User: The target is a flavodoxin family protein from Desulfobulbus sp.

Target sequence: MKVLGLHASPRPKGNSTQLLNALLDEAERLGATVSSYTLNTLRLKGCQACYSCRQPGKEKQCAVKDDMQPILAEVFAADAVVLASPVYMWQLTAQARLFTDRLMPVLKPDYSSWLTGQRMLTLYTQGQPDPDRYASYFTYVNDMFAFLGFRTLEPLVFGNLRGVSDVQQQPQHFDRVRQAAAELVRNG

Starting minibinder: MPPSDPDEVIATGDPELILAALREAEAAGDESDEAEDARERYRNALLSGGERSRQKEIARRLQ

Predicted starting complex, target first:
């Protein structure tokens, strides 16, 4: 079983970063092969609207040659993808949006999907204590991933985290992400 | 041999090819901005992407 983790935080020791690392460490301990990418340090452009991925002979490919290339290959190879982002300005970070912007190649020219049921788990950290405050946005993001052909899972939302290491005072959050990792690996 | 194109090397997703390209670029000693950018791209690709066990191994080798 293969898990792909994507860090969308600009902070190397941020709350979402620490929670995703714990999730991925547990998945690996349980026998998963785990890859991860820290989007903020990579060379990523948004979609350039070239339409190359809509053309015959260019299936599953993006023509934009940057660090998205290996990430896209890993999306196709993964059994589960975990995207972890703080909530910035009510939304995914710009780093996360660069990743999602480049996912058009998972769709066939007729807009059905090349994906084969890869699971998508989103993980959000937010300063707002109420985990439902942005729930309509989280649903909207899942609807977009479902349109792309992912099997979407219930988002993990962790509120009342403002400072870079606040999550360290919340051991139950680490238990929760380890449980999520176990669910991914056991297909339970 | 002309220098490898970082986009092509990184697109392979192969950490040994990327590491070899980084070491070759470091040995060349080119001080241009383009050469330094290529070295930084290779380092980031190795340390911020790929299989996690391999990232840890590479990090030890680059210290």
């Amino acid at each position: 079983m293969k898990v792909l983790g994507l860090h969308a935080s600009p902070r190397p020791k941020g709350n979402s970063t620490q929670l995703l690392n714990a999730l991925l460490d547990e998945a690996e301990r349980l026998g998963a092969t785990v890859s991860s990418y820290t989007l903020n340090t990579l060379r990523l452009k948004g979609c350039q609207a070239c339409y190359s991925c809509r053309q015959p002979g260019k299936e599953k490919q993006c023509a934009v040659k940057d660090d998205m290339q290996p990430i896209l290959a890993e999306v196709f190879a993964a059994d589960a993808v975990v995207l972890a982002s703080p909530v910035y300005m009510w939304q995914l970070t710009a780093q996360a949006r660069l990743f999602t912007d480049r996912l058009m190649p998972v769709l066939k020219p007729d807009y059905s999907s090349w994906l084969t049921g890869q699971r998508m788990l989103t993980l959000y950290t937010q300063g707002q204590p109420d985990p439902d405050r942005y729930a309509s946005y989280f649903t909207y993001v899942n609807d977009m991933f479902a349109f792309l052909g992912f099997r979407t899972l219930e988002p993990l939302v962790f509120g009342n985290l403002r400072g870079v290491s606040d999550v360290q005072q919340q051991p139950q959050h680490f238990d929760r992400v380890r449980q999520a990792a176990a669910e991914l690996v056991r297909n339970g | 041999m002309p220098p490898s194109d970082p986009d092509e090397v990184i697109a392979t997703g192969d950490p040994e090819l990327i590491l070899a390209a980084l070491r070759e670029a470091e040995a060349a000693g080119d001080e241009s901005d383009e050469a330094e950018d290529a070295r930084e791209r290779y380092r980031n690709a190795l340390l911020s992407g790929g299989e996690r066990s391999r990232q840890k191994e590479i990090a030890r080798r680059l210290q």

All structures and outcomes here are computed predictions, untested by experiment.

Binder Ala11, in helix 1, rests against the target's Gln69. Is predicted binding lost with alanine 11 to tryptophan?

Model: Yes, it declines sharply. Tryptophan reaches target Lys65 and hydrogen-bonds to Asp66 and Asp67, but binder Asp7, Ile10 and Asn44 lose their contacts. The bulky ring probably displaces the helix. The starting design remains the template.

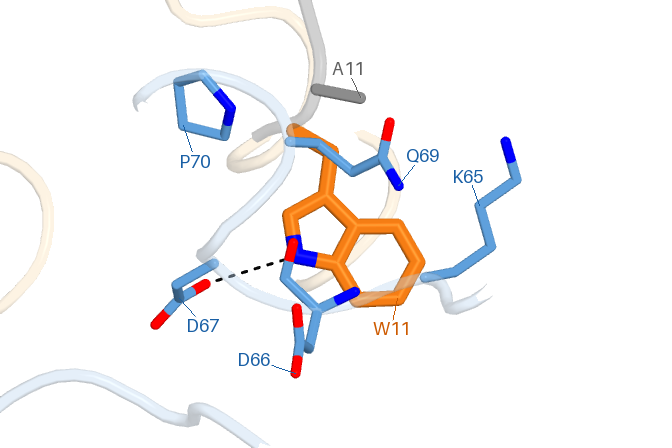
Alanine 11 to tryptophan near target Lys65, Asp66, Asp67 and Gln69, with the old side chain gray, the new one orange and target residues blue. Throughout, dashed lines are the polar contacts of just the one model drawn; some don't hold up in repeat predictions, and the text doesn't count them.

User: Binder Gly13, in a loop, grazes target Pro70. Does glycine 13 to glutamate retain less predicted affinity than the template?

Model: Yes, far less, and no reliable bound arrangement emerges. So faint a contact explains little, though the loop may need glycine's flexibility.

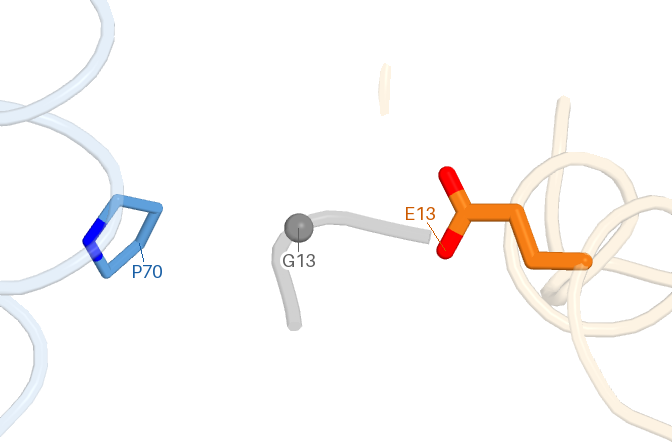
Glycine 13 to glutamate, laid onto the template's pose beside target Pro70.

User: Binder Arg41, in helix 3, lies against target Arg43 despite their like charges and forms a salt bridge with Asp67. Summarise the predicted consequence of arginine 41 to aspartate.

Model: Greatly reduced binding, with no dependable placement. Aspartate is probably too short to lie along target Arg43, and Asp67 may repel it.

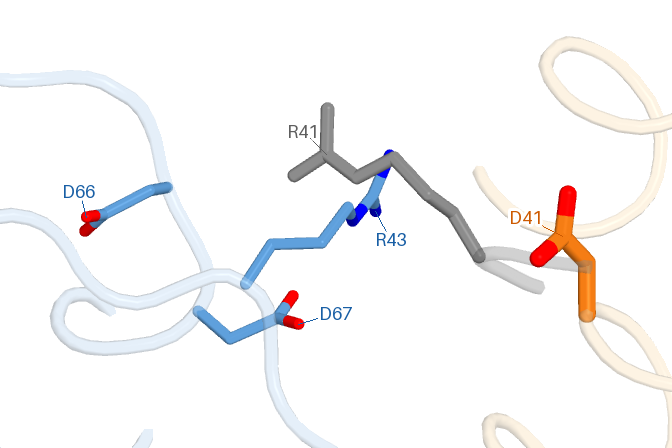
Arginine 41 to aspartate, with target Arg43, Asp66 and Asp67.

User: Binder Gly50, in the loop before helix 4, hydrogen-bonds backbone to backbone with target Ser36. Glycine 50 to histidine: keep or toss?

Model: Toss; predicted binding worsens greatly, and the binder's position becomes uncertain. A side chain may crowd this close approach to the target's strand.

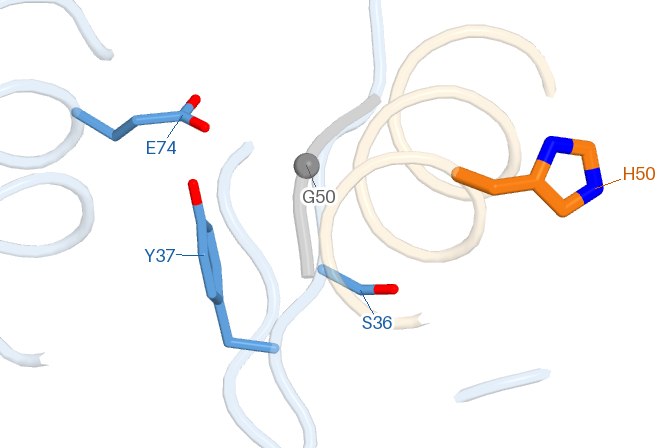
Glycine 50 to histidine, laid onto the template's pose near target Ser36, Tyr37 and Glu74.

User: At that same backbone contact, does glycine 50 to serine leave predicted binding unchanged?

Model: No, it goes far down, again without a trustworthy complex. Even a small side chain is costly, so the loop may need a backbone conformation that favors glycine.

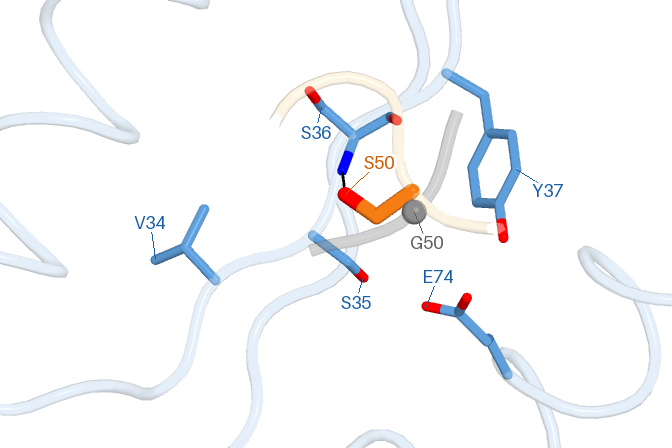
Glycine 50 to serine, with target Ser35, Ser36 and Tyr37.

User: Binder Asn44, in helix 3, hydrogen-bonds to the backbone of target Thr41. Is asparagine 44 to glutamine predicted to bind better than the template?

Model: No, it's a much poorer binder, with no clear docking position. The amide remains, but an extra methylene probably puts it out of register.

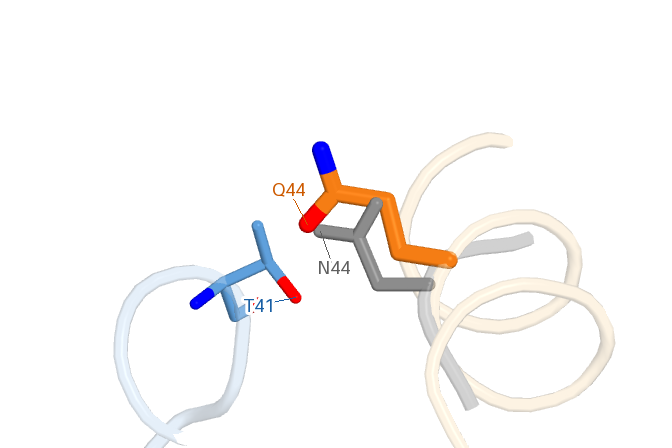
Asparagine 44 to glutamine, with target Thr41.

User: Binder Glu51, a loop residue, leans on target Thr33. Is predicted binding lost with glutamate 51 to glutamine?

Model: No, it's about preserved. Glutamine keeps the Thr33 contact, suggesting the negative charge is dispensable. The template keeps glutamate.

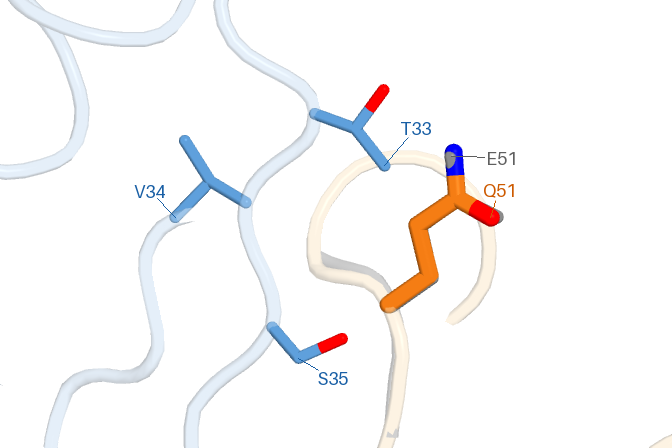
Glutamate 51 to glutamine, with target Thr33, Val34 and Ser35.

User: Back at binder Gly50 and its bond to target Ser36, does glycine 50 to leucine retain less predicted affinity?

Model: Yes, much less, and the complex is poorly defined. Aromatic, small polar and hydrophobic replacements all suffer, implying that the absence of a side chain is what matters.

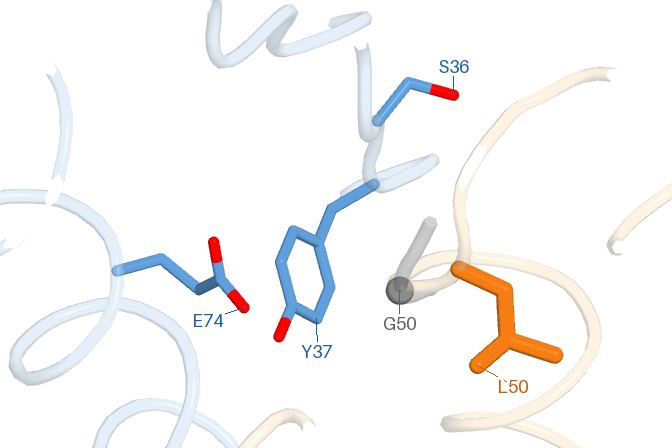
Glycine 50 to leucine, with target Ser36, Tyr37 and Glu74.

User: Binder Gln55, in helix 4, hydrogen-bonds to the backbone of target Ser36. Summarise the predicted consequence of glutamine 55 to glutamate.

Model: Strongly reduced binding, with no credible bound geometry. Glutamine's amide can donate a hydrogen bond to a backbone carbonyl, and charged glutamate cannot, which may explain the loss.

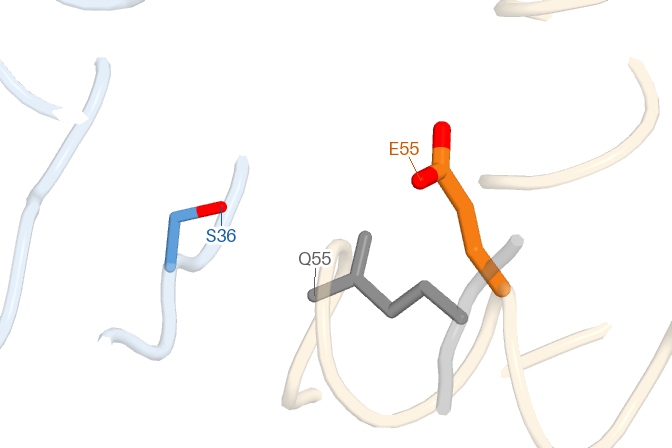
Glutamine 55 to glutamate, with target Ser36.

User: Returning to binder Glu51, against target Thr33, what about glutamate 51 to aspartate: keep or toss?

Model: Toss; predicted binding worsens considerably. Aspartate only brushes target Thr33, Val34 and Ser35. Binder Lys56 gains a salt bridge with target Asp25, but binder Asp7, Ile10 and Ala11 lose their contacts. The shorter side chain may let the binder tilt.

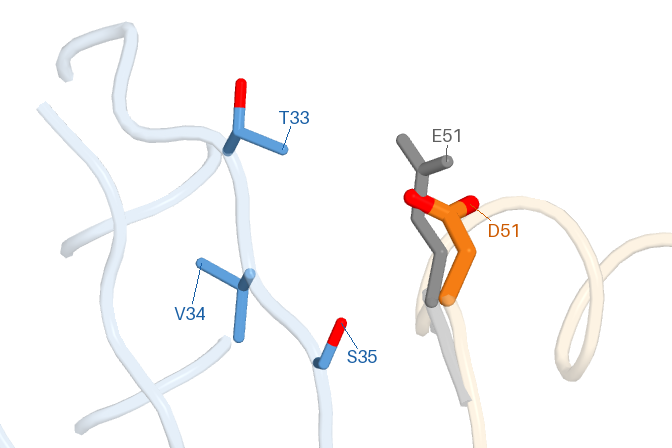
Glutamate 51 to aspartate, with target Thr33, Val34 and Ser35.

User: Binder Ser48, in helix 3, makes a backbone hydrogen bond with target Thr38 and also hydrogen-bonds to Thr41. Does serine 48 to histidine leave predicted binding unchanged?

Model: No, binding goes up. The backbone bond survives, and histidine sits against target Thr41 instead of hydrogen-bonding to it. The ring's broader surface probably outweighs the lost bond. This design becomes the template.

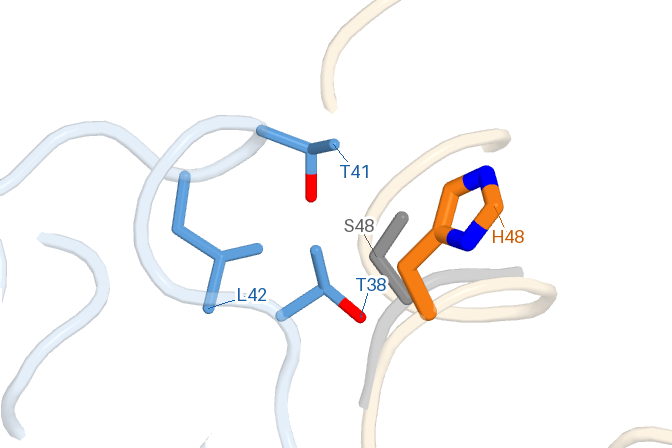
Serine 48 to histidine, with target Thr38, Thr41 and Leu42.

User: Binder Glu51 still touches target Thr33. Is glutamate 51 to lysine predicted to bind better than the new template?

Model: No, it's far poorer. Lysine also touches Thr33, so the contacts don't explain the drop. Since neutral glutamine is tolerated, positive charge may be unwelcome here.

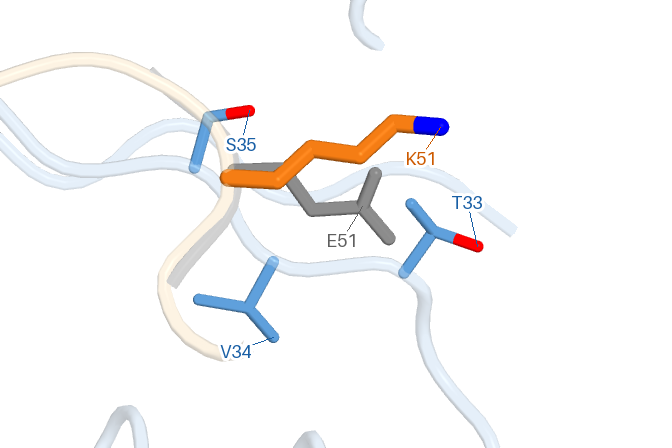
Glutamate 51 to lysine, with target Thr33, Val34 and Ser35.

User: Binder Arg52, in helix 4, lies across target Leu24, Val34 and Ser36, forms salt bridges with Asp25 and Glu28, and shares a backbone hydrogen bond with Val34. Is predicted binding lost with arginine 52 to histidine?

Model: Yes, it declines steeply. Histidine keeps the target Leu24 and Val34 contacts and hydrogen-bonds to Asp25 and Ser36, but loses the salt bridges. Binder Ser53 and Lys56 pick up target Glu28 and Asp25, respectively, while binder Asp7, Ala11 and Glu51 lose contact. This acidic patch probably needs arginine's reach and charge.

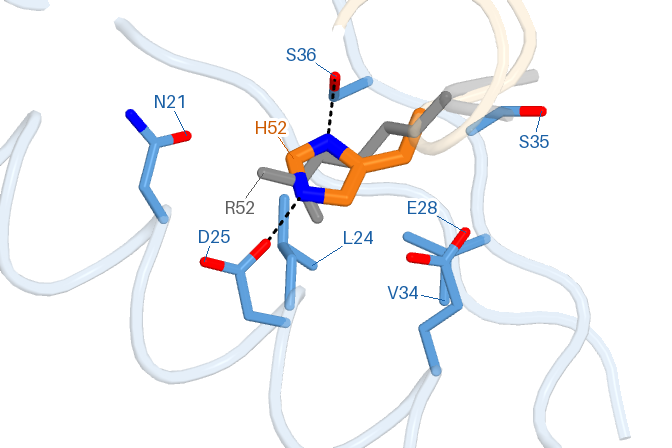
Arginine 52 to histidine, with target Leu24, Asp25, Glu28, Val34 and Ser36.

User: Binder Ile10, in helix 1, sits against target Pro70. Does isoleucine 10 to valine retain less predicted affinity than the template?

Model: No, it holds more. Valine meets target Asp66 and Asp67 instead, and binder Ala11 gains contact with target Lys65. The smaller side chain probably lets helix 1 settle against that loop. This design becomes the template, carrying His48 too.

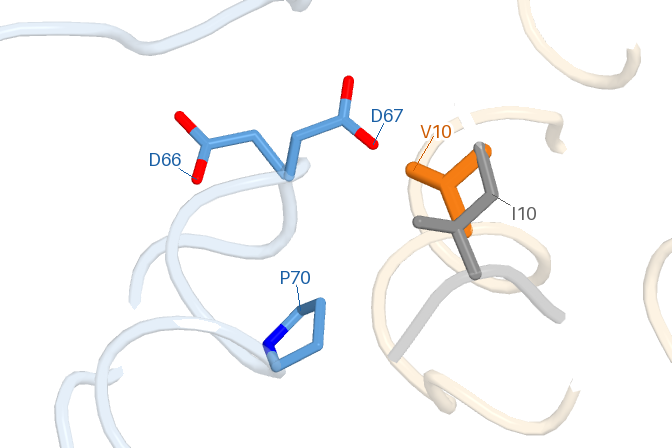
Isoleucine 10 to valine, with target Asp66, Asp67 and Pro70.

User: Binder Arg41 still lies along target Arg43 and pairs with Asp67. Summarise the predicted consequence of arginine 41 to tyrosine.

Model: Essentially unaltered binding. Tyrosine keeps the Arg43 contact without the salt bridge, while binder Val10 loses target Asp66 and binder Asn44 loses its hydrogen bond. Relief of like-charge repulsion may offset those losses, and the ring offers a broad surface that aspartate lacks. The template keeps arginine.

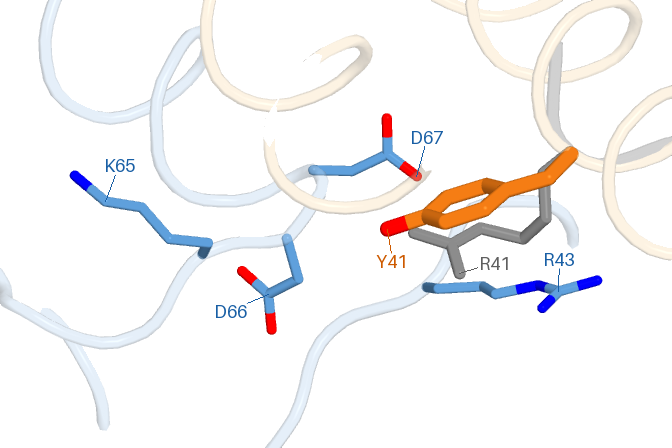
Arginine 41 to tyrosine, with target Arg43, Asp66 and Asp67.

User: With Val10 in place, binder Arg52 still bridges target Asp25 and Glu28. Arginine 52 to histidine on this template: keep or toss?

Model: Toss; predicted binding again worsens greatly. Histidine hydrogen-bonds to target Asp25 and Ser36 without restoring the salt bridges. Binder Asp7 trades target Lys65 for a salt bridge with Arg43, and binder Val10 loses its contacts. The repeated loss suggests that Arg52 anchors the whole arrangement.

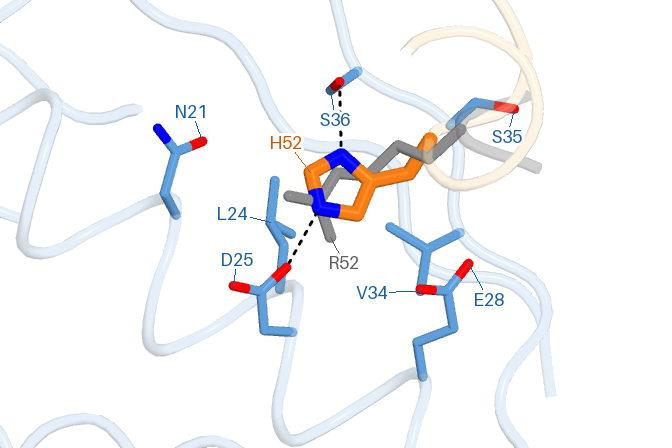
Arginine 52 to histidine in the Val10 template, with target Leu24, Asp25, Glu28 and Ser36.

User: Which design is best overall?

Model: The one combining two mutations, serine 48 to histidine and isoleucine 10 to valine. It is predicted to bind far better than the starting design, with a confidently modelled interface.

Its sequence: MPPSDPDEVVATGDPELILAALREAEAAGDESDEAEDARERYRNALLHGGERSRQKEIARRLQ

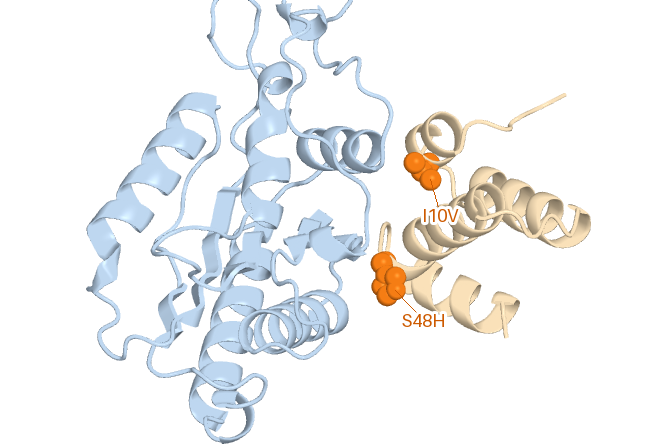
The whole final complex, with the target pale blue, the binder pale orange and the side chains that differ from the start as orange spheres.

User: What does this target want from a binder?

Model: The predictions favor backbone hydrogen bonds from binder His48, Gly50 and Arg52 to target Thr38, Ser36 and Val34, respectively. Binder position 50 needs glycine, and 52 favors arginine's long, positive side chain beside target Asp25 and Glu28. Histidine beats serine at 48. Binder Asn44 and Gln55 supply amides that reach the target's backbone, while position 51 accepts glutamate or glutamine.

Near target Lys65 to Gln69, the predictions favor small side chains, binder Val10 and Ala11. Against target Arg43, binder position 41 takes arginine or tyrosine.

In the binder, they argue against bulk at 11, added negative charge at 13, 41 or 55, a longer amide at 44, side chains at 50, aspartate or lysine at 51, and histidine at 52.